Interviewer: Which surface does the binder cover? The target is a Sporomusa response regulator, possibly just one domain: MRFLIVDDDIGFRRTISYIIEKYHLGVVVGNYGDGLEAETGIRKLRPDIVVVDLLLPGQSGIELTKKISSINNKISYIMISACSNKSIITEAMLSGIDYYLQKPINVLDFNSVIKKIAERKKAGPKRTGTLCHKLKTICRL

The starting minibinder is: SSKEEQQKIYQENLDKANADLSQTRNASDEELDRRFAEFDKAVEEYNREMRALGGKGVEEFFQ

Predicted structure:
């Protein structure tokens, strides 16, 4: 699977990239610290998975996800954020993210989410015709 | 039991390495490289001991 990482923390991007490639979860095709640059990169590189932070220079992760998910439903979004506010998490889920993980990340949880995404993509791209992950289902109104 | 106790020890080491790995703000490249090496070691030790403790019903990390 092809990953694109969006977070203004260079150390975080290095860490996630190391885990993805060292443990053969996929390949990192894009690495961005800015929400506007990331939007351009996503459109060009067409990754399978976008790992995105909530708070970004340029535009927020929620804004970025809304824009891309409204025109491309093949990309899976994992938001990884320090924010624990339930209302903000709900807004993020409604923006089109598939999974929300809390910082500091648990690498086992990250791996589990990637396996779930891989299984869903293997079963076919009928995400819109099937109920989404539990968090998406909880946030569907 | 000694088996359950050893599983807890290796799980605790892995959890500690994961927590250290997650502290990324203001970390130097050298510190991140050290954390990567410690995390890799913790994963390898966990997997080796889970294989030794019985295989079935005990899953390796990143299988």
């Amino acid at each position: 699977m092809r990953f694109l990482i969006v977070d203004d923390d260079i150390g975080f991007r290095r860490t996630i990239s190391y885990i993805i490639e060292k443990y053969h979860l996929g390949v990192v095709v894009g690495n961005y610290g800015d929400g506007l640059e990331a939007e351009t990169g996503i459109r060009k590189l067409r990754p399978d998975i976008v790992v995105v932070d909530l708070l970004l220079p340029g535009q927020s992760g929620i804004e970025l996800t809304k824009k891309i998910s409204s025109i491309n439903n093949k990309i899976s979004y994992i938001m990884i954020s320090a924010c624990s506010n339930k209302s903000i998490i709900t807004e993020a889920m409604l923006s089109g993210i598939d999974y929300y993980l809390q910082k500091p990340i648990n690498v086992l949880d990250f791996n589990s989410v990637i396996k779930k995404i891989a299984e869903r993509k293997k079963a076919g791209p009928k995400r819109t015709g099937t109920l989404c992950h539990k968090l998406k289902t909880i946030c569907r109104l | 039991s000694s088996k359950e106790e050893q599983q807890k020890i290796y799980q605790e080491n892995l959890d500690k390495a994961n927590a250290d790995l997650s502290q990324t703000r203001n970390a130097s490249d050298e510190e991140l490289d050290r954390r990567f090496a410690e995390f890799d070691k913790a994963v390898e030790e966990y997997n080796r001991e889970m294989r030794a403790l019985g295989g079935k019903g005990v899953e390796e990390f990143f299988q």

Designer: It covers the target's helix from Ile10 to Tyr23, the flanking loops, and the region from Pro104 to Lys115. Nonpolar and aromatic side chains such as Ile19, Tyr23 and Val107 lie alongside charged ones such as Asp9 and Arg14. Every structure and binding change here is a computer prediction, not a laboratory measurement. Each mutant is made from the incumbent, the best design so far, and compared with it.

Interviewer: Does the N13H mutant hold the target more tightly?

Designer: The prediction says yes, and it becomes the incumbent. Neither asparagine nor histidine makes steady target contact at this first-helix position, so the benefit may be indirect. The binder's Tyr10 gains a hydrogen bond to target Asn106, and its Leu14 meets target Leu108.

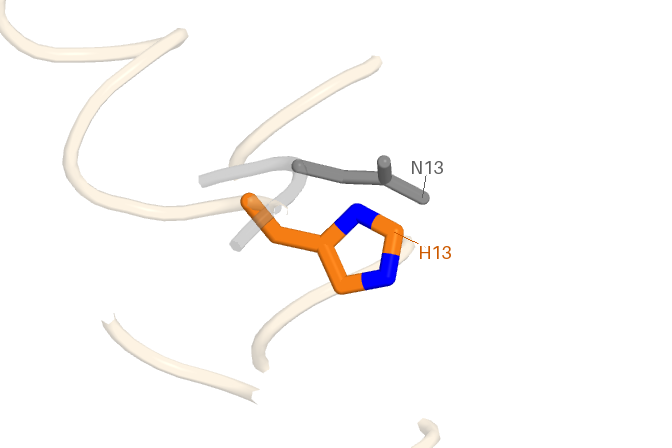
N13H, with the old side chain gray and the new orange; target residues, blue in these close-ups, are too distant to appear. Here and below, any dashes link polar atoms that lie close in one sampled model; the description keeps to bonds found in a majority of the models.

Interviewer: Could V58A cost the binder some grip?

Designer: Yes, the predicted grip loosens. Val58, in the binder's tail loop, rests against target Tyr23 and Leu108. Alanine loses both, probably because it is too short.

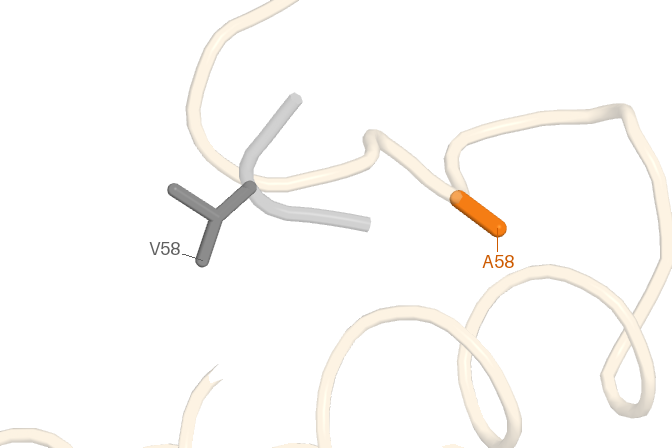
V58A, with the old binder overlaid on the new pose and no target residue near enough to draw.

Interviewer: Weaker or stronger with D40Q?

Designer: Much weaker, as modelled. Asp40, on the binder's second helix, hydrogen-bonds to target Tyr18 and forms a salt bridge with target Lys22. Neutral glutamine cannot keep that charge pairing, which may explain the loss, but the mutant has no reliable pose to inspect.

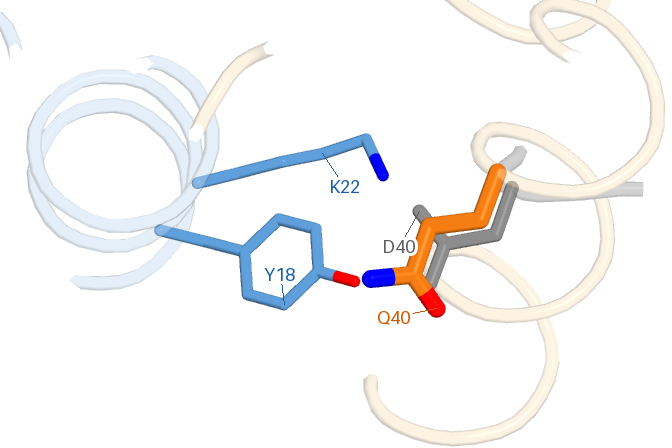
D40Q, overlaid on the earlier design's pose, beside target Tyr18 and Lys22.

Interviewer: Is F36Y worth synthesizing for tighter binding?

Designer: No, it is expected to bind worse. The binder's second-helix Phe36 lies against target Arg14, Thr15 and Tyr18. Tyrosine keeps those contacts and adds hydrogen bonding to Thr15, but the binder's Tyr10 and Leu14 lose their partners. Accommodating a larger ring substituent may shift the binder.

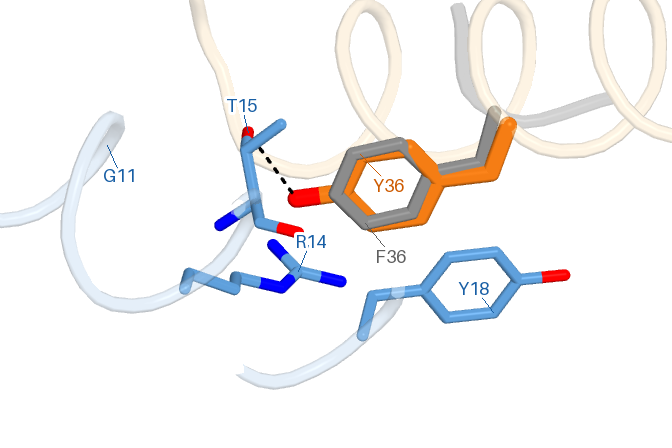
F36Y among target Gly11, Arg14, Thr15 and Tyr18.

Interviewer: Tell me whether Y10F affects binding.

Designer: It seems to: predicted binding weakens. Phenylalanine lacks the hydroxyl of the binder's first-helix Tyr10, and the hydrogen bond to target Asn106 disappears with no steady contact in its place. That bond probably helps this incumbent.

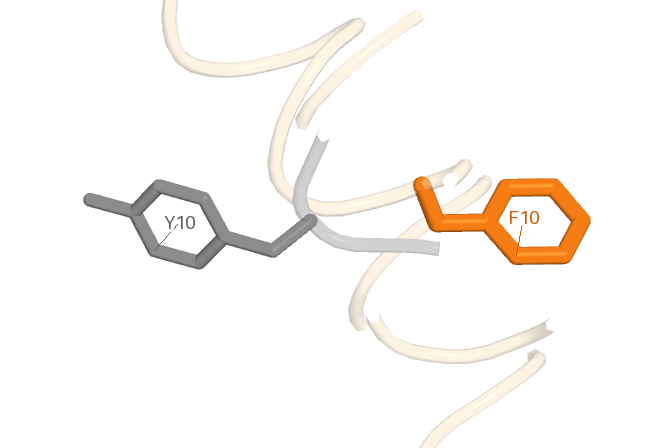
Y10F, with the old binder overlaid on the new pose and no target residue within drawing range.

Interviewer: Does R25L give a tighter hold?

Designer: Seemingly not; the modelled hold is far looser. Arg25, in the loop between the binder's helices, forms a salt bridge with target Asp8 and a backbone hydrogen bond with target Asp9. Leucine only grazes Asp9, and a nonpolar side chain is probably a poor match for this acidic edge.

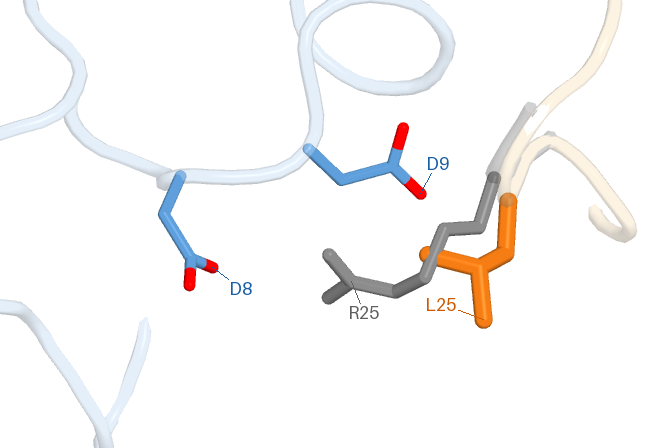
R25L beside target Asp8 and Asp9.

Interviewer: Could V58I cost some grip?

Designer: Yes, a great deal of predicted grip. Isoleucine touches target Tyr23 and Leu108 just as valine does, so the contacts don't explain the drop.

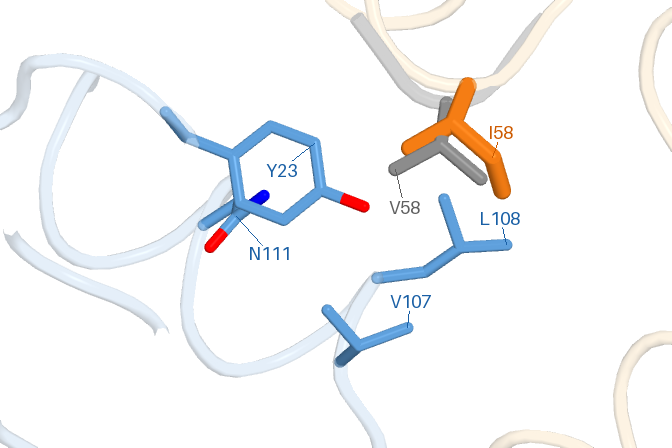
V58I near target Tyr23, Val107, Leu108 and Asn111.

Interviewer: Weaker or stronger with D20F?

Designer: Stronger in the prediction, making it the incumbent. The binder's first-helix Asp20 has no steady partner, whereas phenylalanine reaches target Thr15, Tyr18 and Ile19, plausibly burying nonpolar surface. The binder's His13 now meets target Tyr23, although its Tyr10 loses the bond to target Asn106.

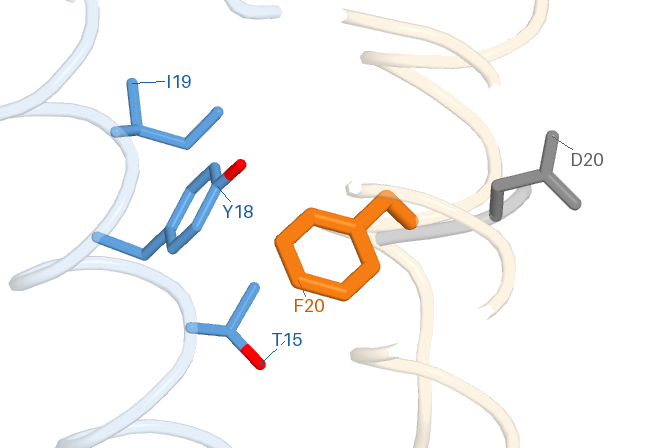
D20F against target Thr15, Tyr18 and Ile19.

Interviewer: Is E59T worth making for a tighter binder?

Designer: No, its computed binding is worse. Glu59, in the binder's tail, touches target His24, and the shorter threonine does not. The binder's His13 also leaves target Tyr23, suggesting that the tail influences how the first helix sits.

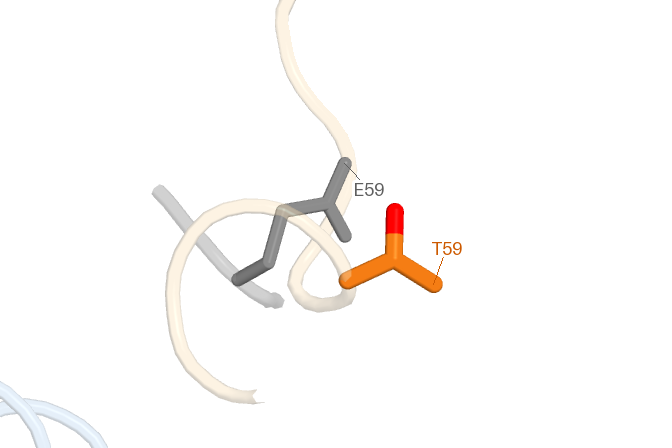
E59T, with the old binder overlaid on the new pose and no target residue close enough to show.

Interviewer: Does H13F affect binding?

Designer: It appears to: predicted binding weakens sharply. The binder's His13 lies against target Tyr23 and hydrogen-bonds to it. Phenylalanine has no ring nitrogen for that bond and merely brushes target Leu108, so an aromatic ring alone seems insufficient.

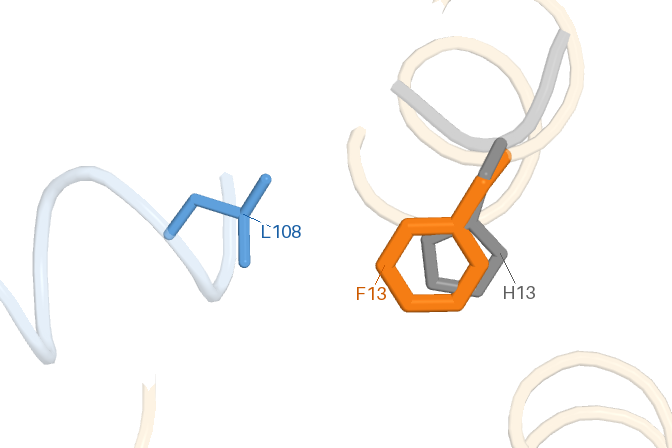
H13F near target Leu108, with the old binder overlaid on the new pose.

Interviewer: Does the A17I mutant hold on more tightly?

Designer: Yes, according to the model, and it takes over as incumbent. The binder's first-helix Ala17 touches only target Val107, while isoleucine also reaches target Tyr23. The larger side chain probably fills the hydrophobic space between them.

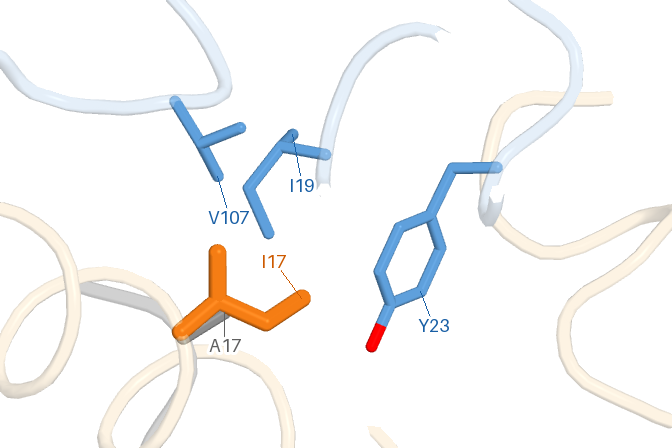
A17I among target Ile19, Tyr23 and Val107.

Interviewer: Could F20L cost some grip?

Designer: No, the predicted grip tightens, so leucine carries forward. In the incumbent, the binder's Phe20 touches target Thr15 and Ile19; leucine touches Thr15 and Tyr18. Salt bridges form from binder Asp29 to target Arg14 and from binder Asp40 to target Lys22. A smaller hydrophobic residue may let the second helix settle better.

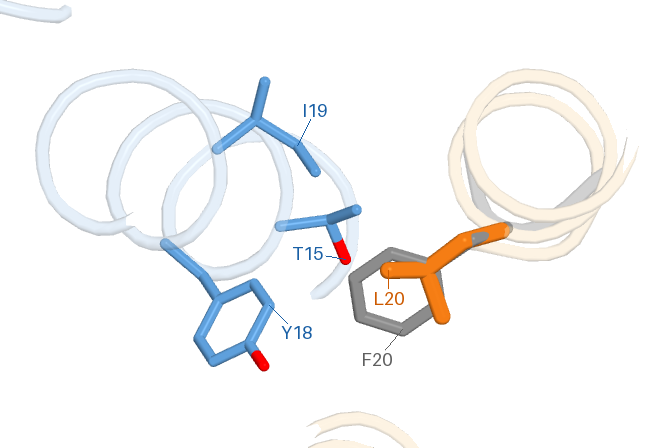
F20L beside target Thr15, Tyr18 and Ile19.

Interviewer: Weaker or stronger with V58I on this incumbent?

Designer: Neither, as computed, so valine stays. The binder's Val58 now touches only target Tyr23, and isoleucine adds target Lys22 without apparent benefit. The earlier penalty evidently depends on the surrounding design.

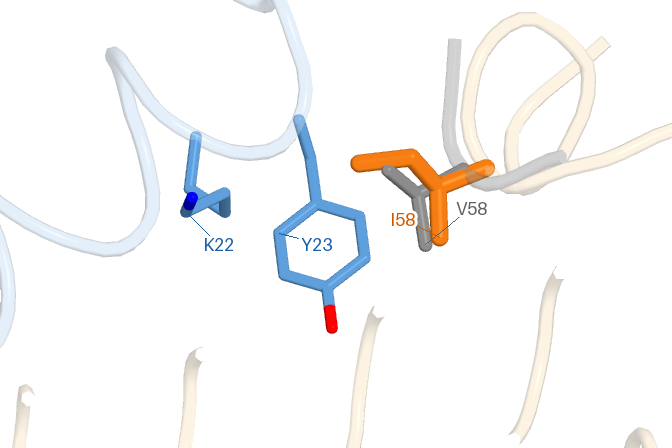
V58I beside target Lys22 and Tyr23.

Interviewer: Is R25Q worth synthesizing for tighter binding?

Designer: Probably not; predicted binding looks unchanged, and arginine stays. The binder's Arg25 now only skims target Asp9, as does glutamine. Unlike R25L, this mutation has no salt bridge to lose and keeps the position polar, either of which could explain the tolerance.

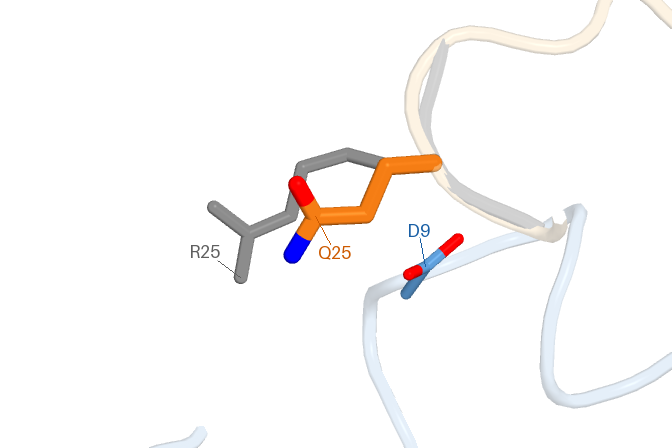
R25Q next to target Asp9.

Interviewer: Tell me whether D29N affects binding.

Designer: It doesn't appear to in the model, and the incumbent stands. Asp29, early in the binder's second helix, has a salt bridge and a backbone hydrogen bond to target Arg14. Asparagine keeps the backbone bond and swaps the bridge for a hydrogen bond, which seems to suffice.

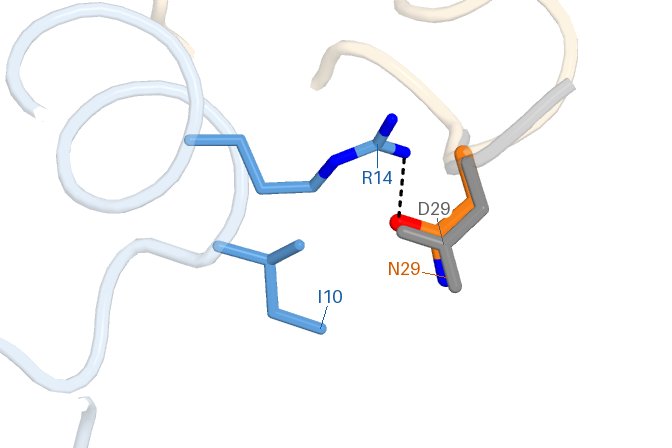
D29N near target Ile10 and Arg14.

Interviewer: Does E59R tighten the hold?

Designer: No, the predicted hold loosens greatly. The binder's Glu59 only grazes target His24, and arginine has no steady contact. Binder His13 and Ile17 both lose target Tyr23. As with threonine, removing the tail's glutamate may disturb the pose indirectly.

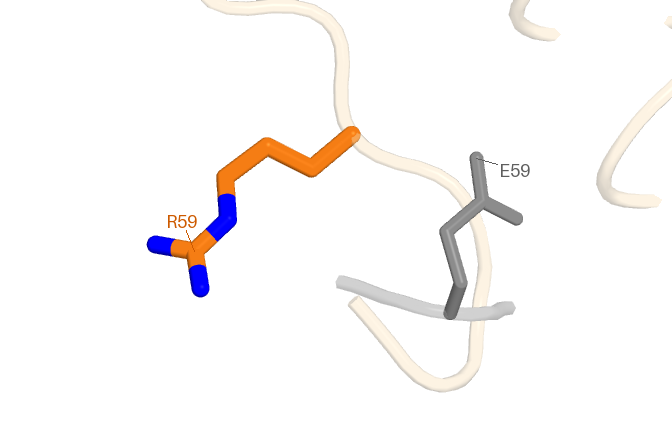
E59R, with the old binder overlaid on the new pose and no target residue near enough to draw.

Interviewer: Could L53A cost some grip?

Designer: Yes, the computed loss is large. Neither leucine nor alanine has steady target contact at this end of the binder's second helix, yet its His13 and Ile17 again leave target Tyr23. Leu53 may support the binder's own fold.

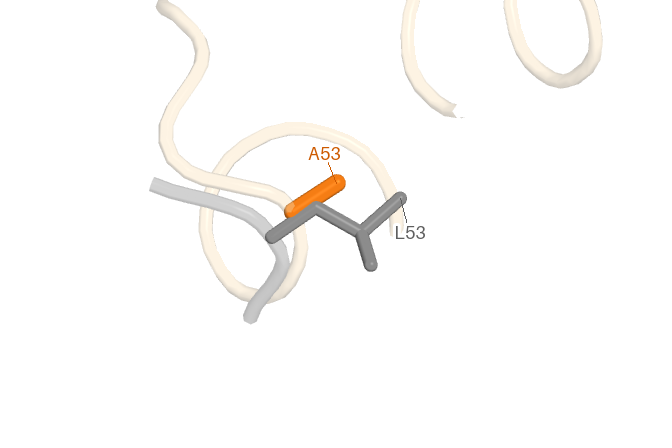
L53A, with the old binder overlaid on the new pose and no target residue within drawing range.

Interviewer: Weaker or stronger with F36W?

Designer: Far weaker, by prediction. Tryptophan keeps the phenylalanine's contacts with target Arg14, Thr15 and Tyr18, but binder Asp29 loses its backbone bond to Arg14. Together with F36Y, this suggests little room for anything larger than phenylalanine.

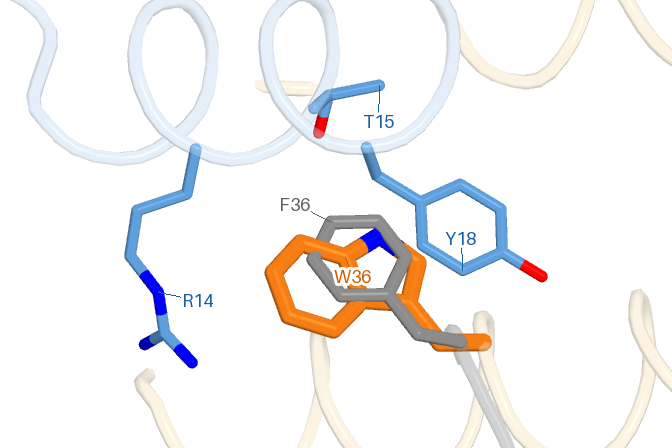
F36W against target Arg14, Thr15 and Tyr18.

Interviewer: Which design comes out best overall?

Designer: The one carrying N13H, A17I and D20L, the last reached by way of phenylalanine. It is predicted to bind far better than the start, with a confidently modelled interface. Its sequence is: SSKEEQQKIYQEHLDKINALLSQTRNASDEELDRRFAEFDKAVEEYNREMRALGGKGVEEFFQ

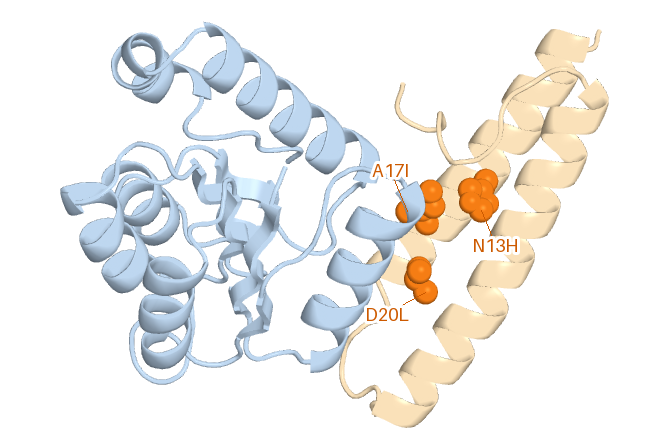
The final complex, with the target pale blue, the binder pale orange and side chains that differ from the start as orange spheres.

Interviewer: What does this target want from a binder?

Designer: The predictions favor well-fitted hydrophobic side chains on its helix. The binder's Ile17 spans target Ile19, Tyr23 and Val107, while its Leu20 and Phe36 cover target Thr15 and Tyr18. Binder Phe39, Val58 and Phe62 also gather around target Tyr23, although only Val58 is varied here.

They also favor polar partners around that patch: binder His13 hydrogen-bonding to target Tyr23, and binder Asp40 pairing with target Tyr18 and Lys22. Target Arg14 meets binder Asp29 and Asp33, with asparagine tolerated at 29.

On the binder, the predictions argue against enlarging Phe36, neutralizing Asp40, shrinking Val58, or putting phenylalanine at 13. Stripping polar groups from Tyr10 or Arg25 looks costly where they bond to the target. Leu53 and Glu59 are best kept too, since even residues with little or no target contact appear to help hold the interface in place.